# Mutants of an antibody Fv against a DUF6673 domain-containing protein

The target was a DUF6673 domain-containing protein.

Target sequence: MQINGVTLNFSFFDPDFEEGKKAYLKELEEISKLGDTGTEPDAIRQQCDTVKHLFDVTFGEGTGEKVCGTGHDHLLCLEAYEALLNEQIRQCERYRAVKERLGMKGTE

Starting Fv, numbered sequentially along each chain: VH: QVQLQESGAGLVKPSETLSLTCGVAGGFLRFFFWSWIRQPPGKGLEWIGEIMFVISTKYNPSLKSRVTISVDTSKSQFSLKLSSVTAADTAVYYCARNLVSDGGRLIALYWGQGTLVTVSS VL: DIQMTQSPSILSASVGDRVTITCRASQSESYGVAWYQQKPGKAPTLVIYDDDTLESGVPSRFSGTESGTEFTLTISSLQPDDFATYYCQQVFYYGRTFGQGTKLEIK

Predicted structure:
């Protein structure tokens, strides 16, 4: 997939991506626990850093800056986060649909 | 933990617009899917629609022509507008925060308390 | 769109009983379900997601299964706190449709 012109190997059902998948899912769980962190500018910076960290743990250090830039562009970071979550959803739906057509019940 | 609270007029006249807001505390409004669900008295749950962050919306096809879901990030609120209401739109309205499960499915994990809206002359 | 049909509409049971609630999708393809519990005057709460995964804090007496278009919620030994209305929901796919509900009552 590409996000903001960066090619990413997001392959949720590829065993060569298993470490990245585990890091991704763990980080999404940590994100689910976050709350507001003060003023609006501080919250924007935290949200951007959170998105960059998600890309870094998923794809390797430095990926968050490549995708979101070196600053705190809130729109770029939110769009990148949305794109990544939508790709997870899309891959999971495709995998379930293929398993159903092939009769592969209960395979994860 | 995220706290959700619905607010708005509890009585709306037929043909007018139902308008509700959901106040969000303790969470990043922009990082999650936010949804509206309703329940007519004595009946089941009906998904109305959702908004991802402040960018993407999806609506129940049966309501799509009348529904708008939007976000006001300055107030940490998201809202529902349902136009041209009838008595059939009388229901308890819930706001909820959705999460993406490990299986890539949207689940409504955190719910507001619900607010009754009655459509009557 | 997928219609989700729950059965039974009302289920009467005693404490200690094993009970099963069924939700059937109108289409042959499996899209997965979540199960919600709702007590009178309260918002629903998540019990099971991704067909068979228990939400955190849900007792192990709850379980879910999937077979084709048929999804089940089972309570292996019914407790007083389990008397409520249960909803299945088709999730992830367009038309995030709820079943009509099953009211689980004391016999």
């Amino acid at each position: 997939m590409q996000i903001n012109g960066v090619t990413l190997n997001f392959s949720f059902f590829d065993p060569d991506f298993e470490e990245g998948k585990k890091a991704y899912l763990k980080e999404l769980e940590e994100i689910s626990k976050l709350g507001d962190t003060g003023t609006e500018p501080d919250a924007i910076r935290q949200q951007c850093d959170t998105v960059k960290h998600l890309f870094d743990v998923t794809f390797g250090e430095g990926t968050g800056e490549k995708v979101c830039g070196t600053g705190h562009d809130h729109l770029l970071c939110l769009e990148a986060y949305e794109a990544l979550l939508n790709e997870q959803i899309r891959q999971c739906e495709r995998y379930r649909a293929v398993k159903e057509r092939l009769g592969m019940k209960g395979t994860e | 933990q995220v706290q959700l609270q619905e607010s708005g007029a509890g009585l709306v006249k037929p043909s007018e617009t139902l308008s509700l807001t959901c106040g969000v505390a303790g969470g990043f409004l922009r990082f999650f899917f936010w949804s509206w669900i309703r329940q007519p008295p004595g009946k089941g749950l009906e998904w109305i629609g959702e908004i991802m962050f402040v960018i993407s919306t999806k609506y129940n096809p049966s309501l799509k022509s009348r529904v708008t879901i939007s976000v006001d990030t300055s107030k940490s609120q998201f809202s529902l507008k349902l136009s041209s209401v009838t008595a059939a739109d009388t229901a308890v309205y819930y706001c909820a925060r959705n999460l993406v499960s490990d299986g890539g499915r949207l689940i409504a994990l955190y719910w507001g308390q619900g607010t009754l809206v009655t459509v009557s002359s | 769109d997928i219609q989700m049909t729950q059965s039974p509409s009302i289920l009467s049971a005693s404490v200690g009983d094993r009970v099963t609630i069924t939700c059937r999708a109108s289409q042959s393809e499996s899209y997965g379900v979540a199960w919600y519990q709702q007590k009178p005057g309260k918002a629903p709460t998540l019990v099971i997601y991704d067909d068979d995964t228990l939400e955190s804090g849900v007792p192990s007496r709850f379980s879910g299964t999937e077979s084709g278009t048929e999804f089940t919620l089972t309570i292996s030994s019914l407790q007083p706190d389990d008397f409520a209305t249960y909803y299945c929901q088709q999730v992830f796919y367009y038309g995030r449709t709820f079943g009509q509900g099953t009211k689980l009552e004391i016999k």

All structures and binding effects described here came from computation, and none was measured.

## 1. Heavy-chain M52R and R97L

The predicted verdict on heavy-chain M52R with R97L was a weaker binder than the starting design, which served as the reference. Met52 had packed against target Glu82, and Arg97 had hydrogen-bonded to the backbone of target Ser32. The mutant could not be placed reliably. Leucine's side chain cannot donate that bond, a possible cause, although neither mutation was tested alone.

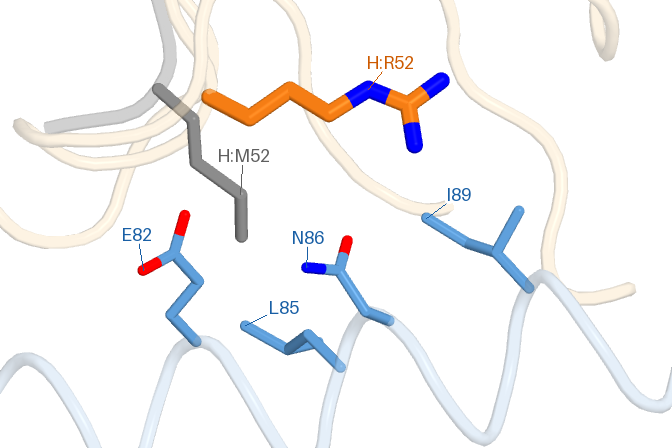
Heavy-chain M52R near target Glu82, Leu85 and Ile89, with the old side chain gray, the new one orange and target residues blue. Here and below, any dashes link polar atoms that lie close in one sampled model; the text follows the consensus of the predictions, so the two can differ.

## 2. Heavy-chain V100E and light-chain S28H

The computed effect of heavy-chain V100E with light-chain S28H was unfavorable for binding. Val100 had rested on target Ile89, while Ser28 only grazed target Glu100. No dependable pose emerged, but placing a carboxylate against isoleucine plausibly carried a desolvation cost.

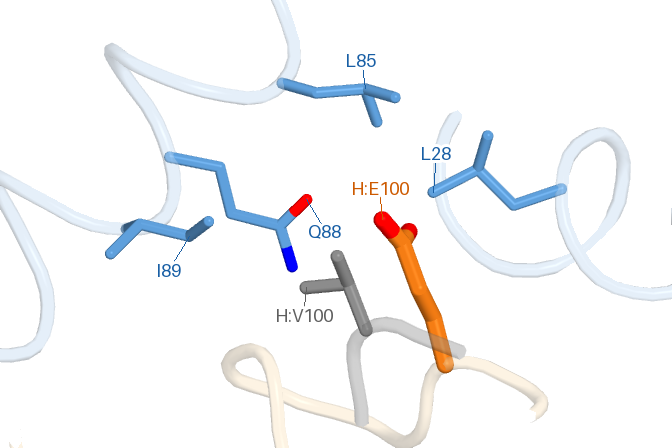
Heavy-chain V100E with target Leu28, Leu85, Gln88 and Ile89.

## 3. Heavy-chain F31V and G103W

With heavy-chain F31V and G103W, predicted binding deteriorated. Phe31 had nestled among target Ile31, Gln47, Thr50, Val51, Leu78 and Tyr81, and the Gly103 backbone had hydrogen-bonded to target Arg96. The mutant's placement was uncertain. Valine may have underfilled the pocket, or tryptophan may have crowded CDR-H3.

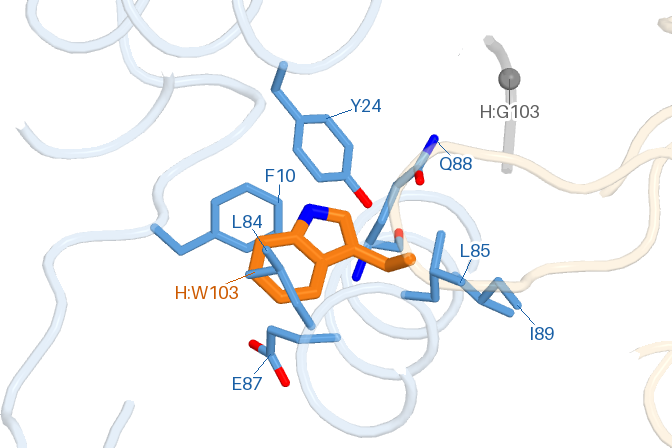
Heavy-chain G103W overlaid on the reference pose, near target Phe10, Tyr24, Leu85 and Gln88.

## 4. Heavy-chain R30G and light-chain F92Y

Following heavy-chain R30G and light-chain F92Y, the modelled complex showed essentially unchanged binding, and the reference was retained. Arg30 had formed a salt bridge with target Glu40 and packed against target His74 and Leu78, whereas glycine only brushed Leu78. Tyr92 lost the contacts of Phe92 with target Ile89 and Glu93, and heavy-chain Phe28 exchanged target Gln46 for His74. The salt bridge therefore appeared dispensable.

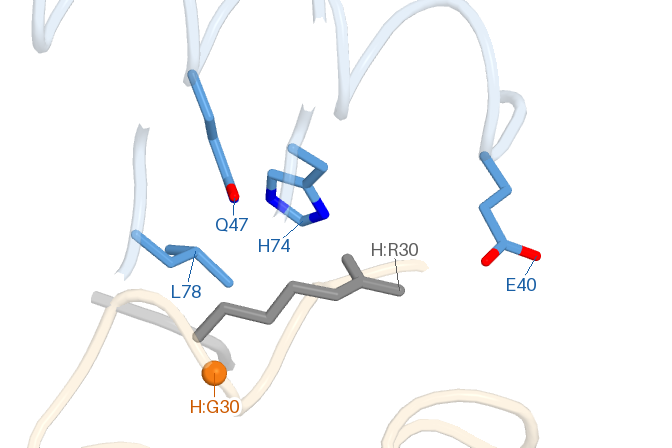
Heavy-chain R30G with target Glu40, Gln47, His74 and Leu78.

## 5. Heavy-chain F28Y and R97Q

In a word, the prediction for heavy-chain F28Y with R97Q was worse. Phe28 had lain against target Leu34, Gly35, Asp36, Gln46 and Gln47, and Arg97 had bonded to the target Ser32 backbone. With no trustworthy pose, both the added hydroxyl and glutamine's shorter reach remained possible explanations.

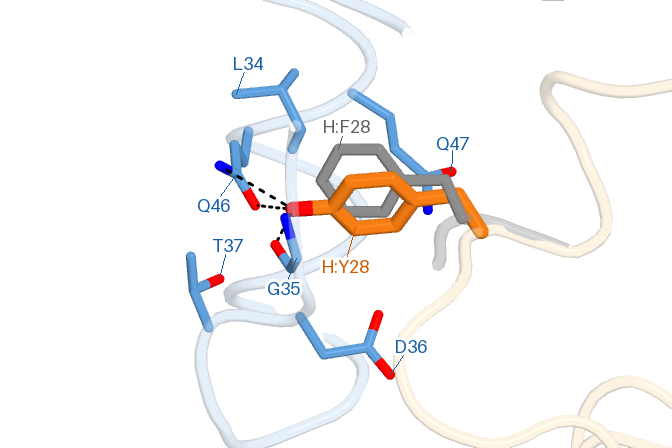
Heavy-chain F28Y with target Leu34, Gly35, Asp36, Gln46 and Gln47.

## 6. Heavy-chain F31L and D102E

Heavy-chain F31L with D102E was predicted to be an improved binder and became the reference. Leu31 kept the packing against target Ile31, Gln47, Thr50 and Tyr81, gave up Val51 and Leu78, and added a hydrogen bond from its backbone to Tyr81. Glu102 touched target Leu25 as aspartate had, while heavy-chain Phe28 lost target Gln46. Leucine may have let the backbone settle closer, but the contributions of the mutations were not separated.

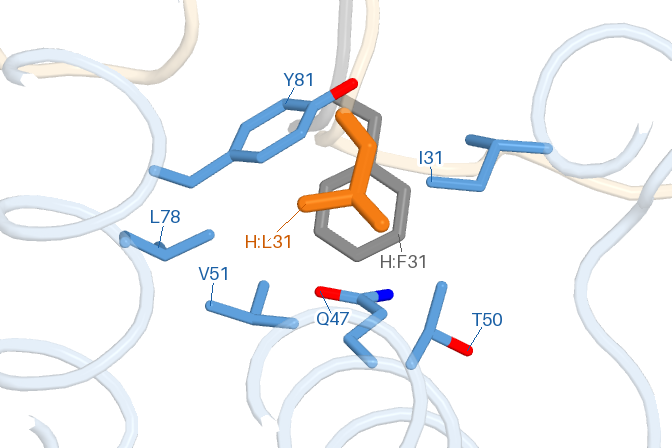
Heavy-chain F31L with target Ile31, Gln47, Thr50, Val51, Leu78 and Tyr81.

## 7. Heavy-chain R30N and V100L

The computed effect of heavy-chain R30N with V100L was favorable for binding, and both were carried forward. Asn30 traded the salt bridge to target Glu40 and contact with His74 for a hydrogen bond to target Gln47, while staying against Leu78. Leu100 extended valine's contact with target Ile89 to Leu85 and Gln88, and the heavy-chain Glu102 backbone gained a hydrogen bond to target Gln88. Fuller hydrophobic coverage of this helix and the new polar contacts could each have helped.

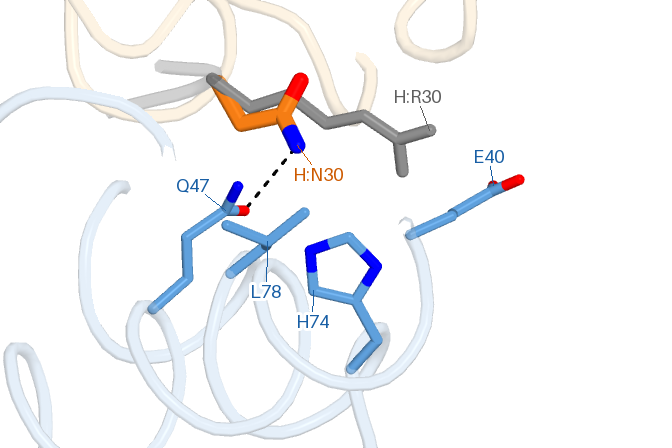
Heavy-chain R30N with target Glu40, Gln47, His74 and Leu78.

## 8. Heavy-chain F28L and F32Y

With heavy-chain F28L and F32Y, predicted binding deteriorated sharply against the reference. Phe28 had only skimmed target Asp36 and Gln47, while Phe32 had packed against target Ile31 and Ser32. The mutant had no reliable pose. A poorly accommodated hydroxyl or a reshaped CDR-H1 could have been responsible.

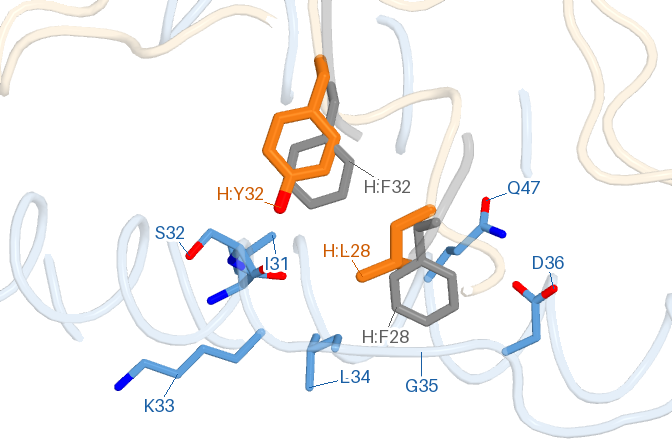
Heavy-chain F28L and F32Y overlaid on the reference pose, near target Ile31, Ser32, Asp36 and Gln47.

## 9. Heavy-chain G103F and light-chain S28E

Following heavy-chain G103F and light-chain S28E, modelled binding was about the same, and neither was kept. Phe103 lost glycine's backbone hydrogen bond to target Arg96 and scarcely reached target Cys92. Glu28 lost serine's faint contact with target Glu100. Light-chain Glu29 gained a salt bridge with target Arg96, while light-chain Gly68 lost its backbone bond to target Lys105, so gains and losses may have cancelled.

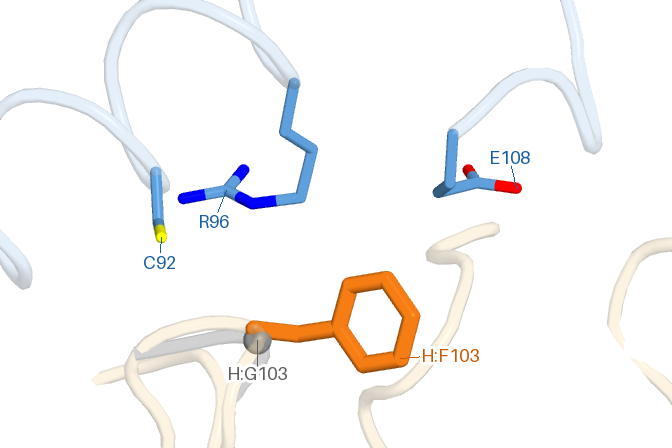
Heavy-chain G103F with target Cys92, Arg96 and Glu108.

## 10. Heavy-chain F28S and N30M

Heavy-chain F28S with N30M was, in short, predicted to be worse. Ser28, like phenylalanine, made only glancing contacts. Met30 packed against target Gln47, His74 and Leu78 but lacked asparagine's hydrogen bond to Gln47, and light-chain Gly68 lost its bond to target Lys105. The extra packing apparently did not offset the missing bonds or the missing ring.

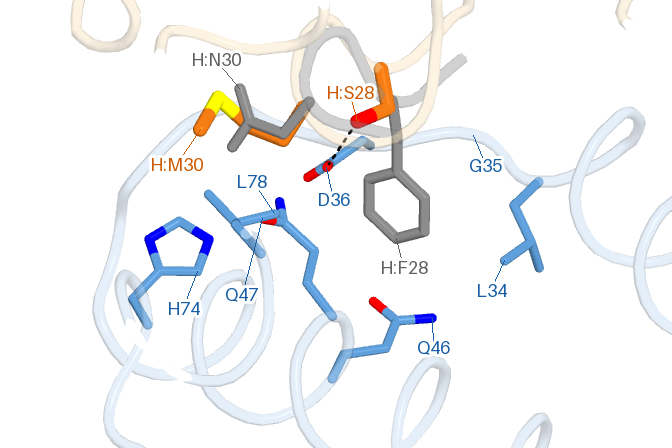
Heavy-chain N30M and F28S with target Leu34, Asp36, Gln47, His74 and Leu78.

## 11. Heavy-chain I107V and light-chain F92Y

The predicted verdict on heavy-chain I107V with light-chain F92Y was an equivalent binder, so the reference stood. Neither Ile107 nor Val107 engaged the target consistently, and Tyr92 just reached target Arg96 where Phe92 had no stable contact. Heavy-chain Ile55 lost target Glu82 and light-chain Gly68 lost target Lys105, suggesting that those contacts mattered little.

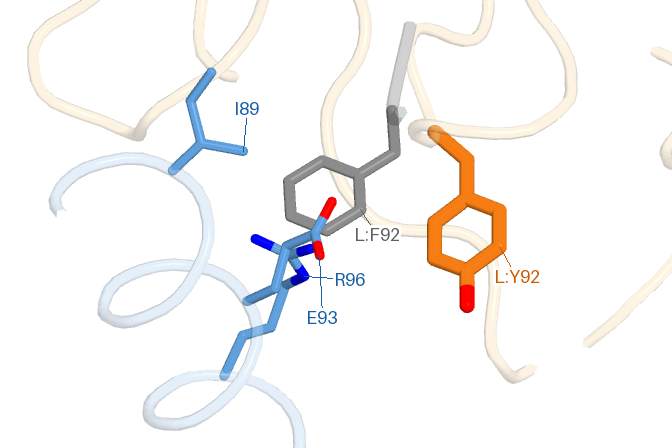
Light-chain F92Y with target Ile89, Glu93 and Arg96.

## 12. Heavy-chain R97T and E102V

The computed effect of heavy-chain R97T with E102V was strongly unfavorable for binding. Arg97 had bonded to the target Ser32 backbone. Glu102 had formed a salt bridge with target Lys21, packed against Leu25 and bonded through its backbone to Gln88. The mutant could not be positioned with confidence, perhaps because short, branched residues replaced long polar anchors on both sides of CDR-H3's contact area.

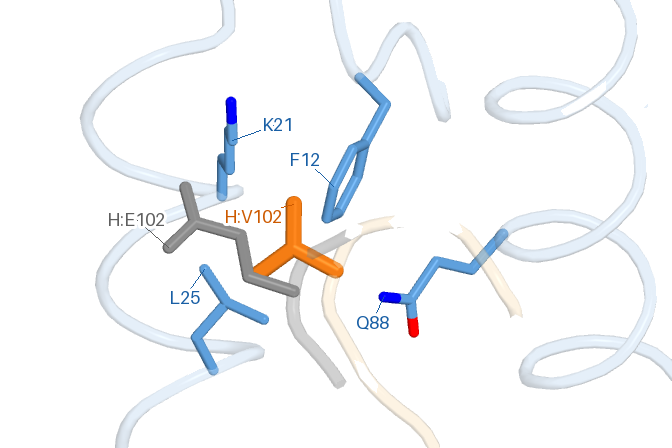
Heavy-chain E102V overlaid on the reference pose, near target Phe12, Lys21, Leu25 and Gln88.

## 13. Heavy-chain M52H and S56Y

With heavy-chain M52H and S56Y, predicted binding fell below the reference. Met52 had packed against target Tyr81 and Glu82, and Ser56 had hydrogen-bonded to that glutamate, but neither replacement held a lasting contact. Heavy-chain Leu31, heavy-chain Ile55 and light-chain Gly68 also lost target Thr50, Glu82 and Lys105, respectively. The rigid rings may have kept CDR-H2 from seating against the helix.

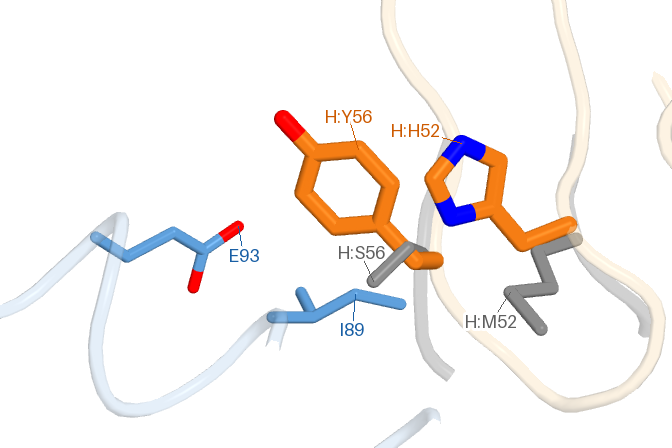
Heavy-chain M52H and S56Y near target Ile89 and Glu93, with the reference overlaid on the mutant's pose.

## 14. Light-chain S28T

Following light-chain S28T, the modelled complex showed improved binding, and this mutant became the reference. Ser28 had grazed target Glu100, and Thr28 made no persistent contact, so local interactions did not explain the gain. The pose shifted, however, bringing heavy-chain Phe32, Phe33 and Met52 onto target Leu34, Tyr81 and Ile89, respectively, while heavy-chain Ile55 and Ser56 left target Glu82. The benefit was probably indirect, arising from this added hydrophobic packing.

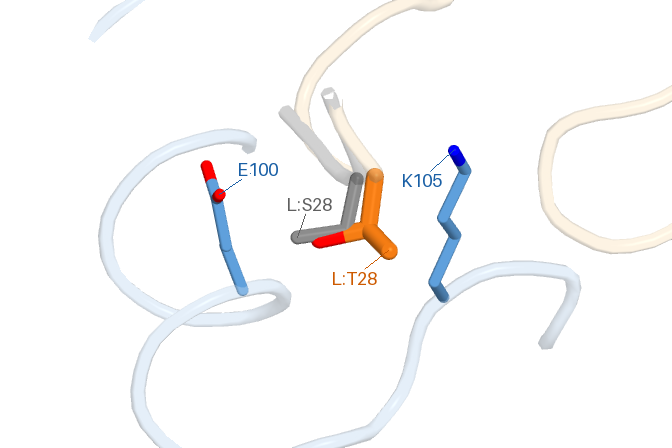
Light-chain S28T near target Glu100 and Lys105, with the earlier binder overlaid on the mutant's pose.

## 15. Heavy-chain E102V and light-chain F92Y

Put briefly, the prediction for heavy-chain E102V with light-chain F92Y was far worse. Val102 kept the contact with target Leu25 and the backbone bond to Gln88, but lost the packing and salt bridge with target Lys21. Tyr92 only brushed target Glu93 and Arg96, whereas Phe92 had packed against Arg96. Heavy-chain Arg105 lost its salt bridge to target Glu93, and heavy-chain Phe33 and Tyr110 left target Tyr81 and Lys33. Earlier F92Y mutants had been neutral, hinting that the Lys21 pairing mattered, although E102V was never isolated.

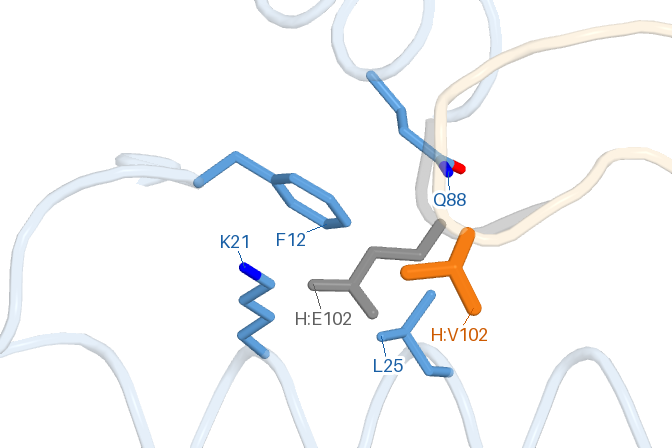
Heavy-chain E102V with target Phe12, Lys21, Leu25 and Gln88.

## 16. Light-chain S30G

Light-chain S30G was predicted to be an equivalent binder and was not adopted. Neither serine nor glycine made a sustained contact with the target, consistent with a position outside the interface.

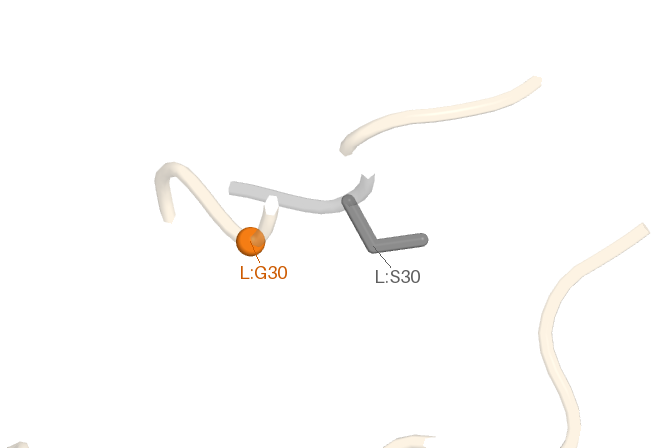
Light-chain S30G, with no target residue close enough to be drawn.

## 17. Heavy-chain F28S

The computed effect of heavy-chain F28S alone was strongly unfavorable for binding. Phe28 had merely grazed target Asp36 and Ser28 grazed target Gln47, a difference too small to explain the result. The pose shifted, heavy-chain Phe32 and Phe33 left target Leu34 and Tyr81, and heavy-chain Arg97 lost its hydrogen bond to the Leu34 backbone. The ring may therefore have held CDR-H1 in a shape that let its neighbors engage.

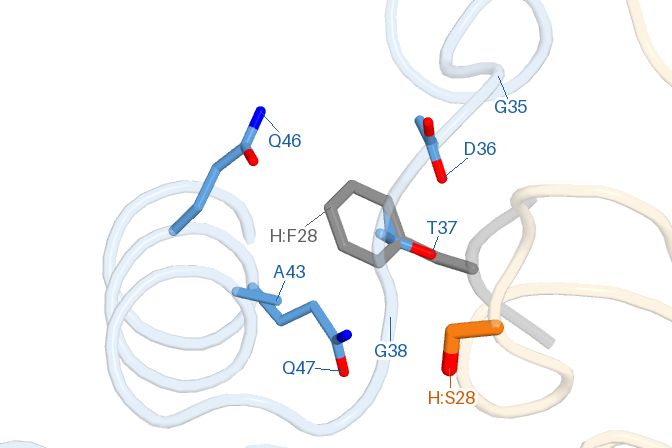
Heavy-chain F28S with target Gly35, Asp36, Gln46 and Gln47.

## 18. Heavy-chain F28S and L31M

With heavy-chain F28S and L31M, predicted binding fell far below the reference. Ser28 hydrogen-bonded to target Gln47, and Met31 kept leucine's contacts except for target Thr50. In a shifted pose, heavy-chain Ser56 regained its bond to target Glu82, but heavy-chain Phe32, Phe33 and Met52 lost target Leu34, Tyr81 and Ile89. The added hydrogen bonds seemed a poor substitute for that hydrophobic packing.

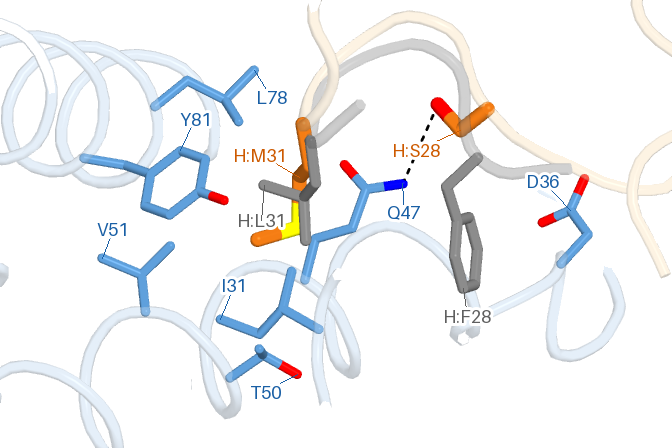
Heavy-chain L31M and F28S with target Ile31, Asp36, Gln47, Thr50 and Tyr81.

## Final design and target preferences

The best design was mutant 14, carrying heavy-chain R30N, F31L, V100L and D102E with light-chain S28T. It was predicted to bind far better than the starting Fv, and its interface was modelled with confidence.

Final sequence: VH: QVQLQESGAGLVKPSETLSLTCGVAGGFLNLFFWSWIRQPPGKGLEWIGEIMFVISTKYNPSLKSRVTISVDTSKSQFSLKLSSVTAADTAVYYCARNLLSEGGRLIALYWGQGTLVTVSS VL: DIQMTQSPSILSASVGDRVTITCRASQTESYGVAWYQQKPGKAPTLVIYDDDTLESGVPSRFSGTESGTEFTLTISSLQPDDFATYYCQQVFYYGRTFGQGTKLEIK

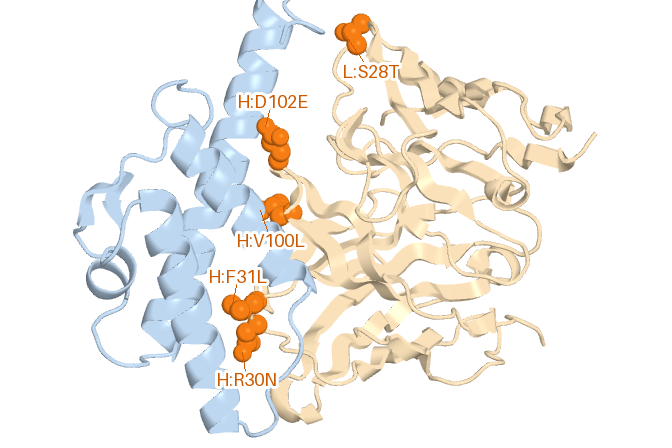
The final complex, with the target pale blue, the binder pale orange and side chains that differ from the start as orange spheres.

The predictions favored a binder whose heavy chain covered the target's helical face at Tyr81, Leu85 and Ile89 with hydrophobic side chains. Heavy-chain Phe33, Met52, Phe53 and Leu100 supplied this packing, while heavy-chain Leu31 reached between target Ile31 and Tyr81, and heavy-chain Phe32 lay against target Ser32 and Leu34.

Around this core, the preferred heavy chain had a small amide at position 30 for target Gln47, arginine at 97 for the target backbone at Ser32 and Leu34, and glutamate at 102 for target Lys21. The CDR-H3 backbone bonded to target Gln88. Phenylalanine at heavy-chain 28 and threonine at light-chain 28 were each favored over serine despite little direct contact, probably through their influence on the pose.

The predictions argued most directly against serine at heavy-chain 28. Paired mutations also counted, less conclusively, against replacing heavy-chain Arg97 or Met52, putting an acid at heavy-chain 100, or removing the acid at heavy-chain 102. Overall, they favored preserving the hydrophobic core over adding hydrogen bonds at its edge.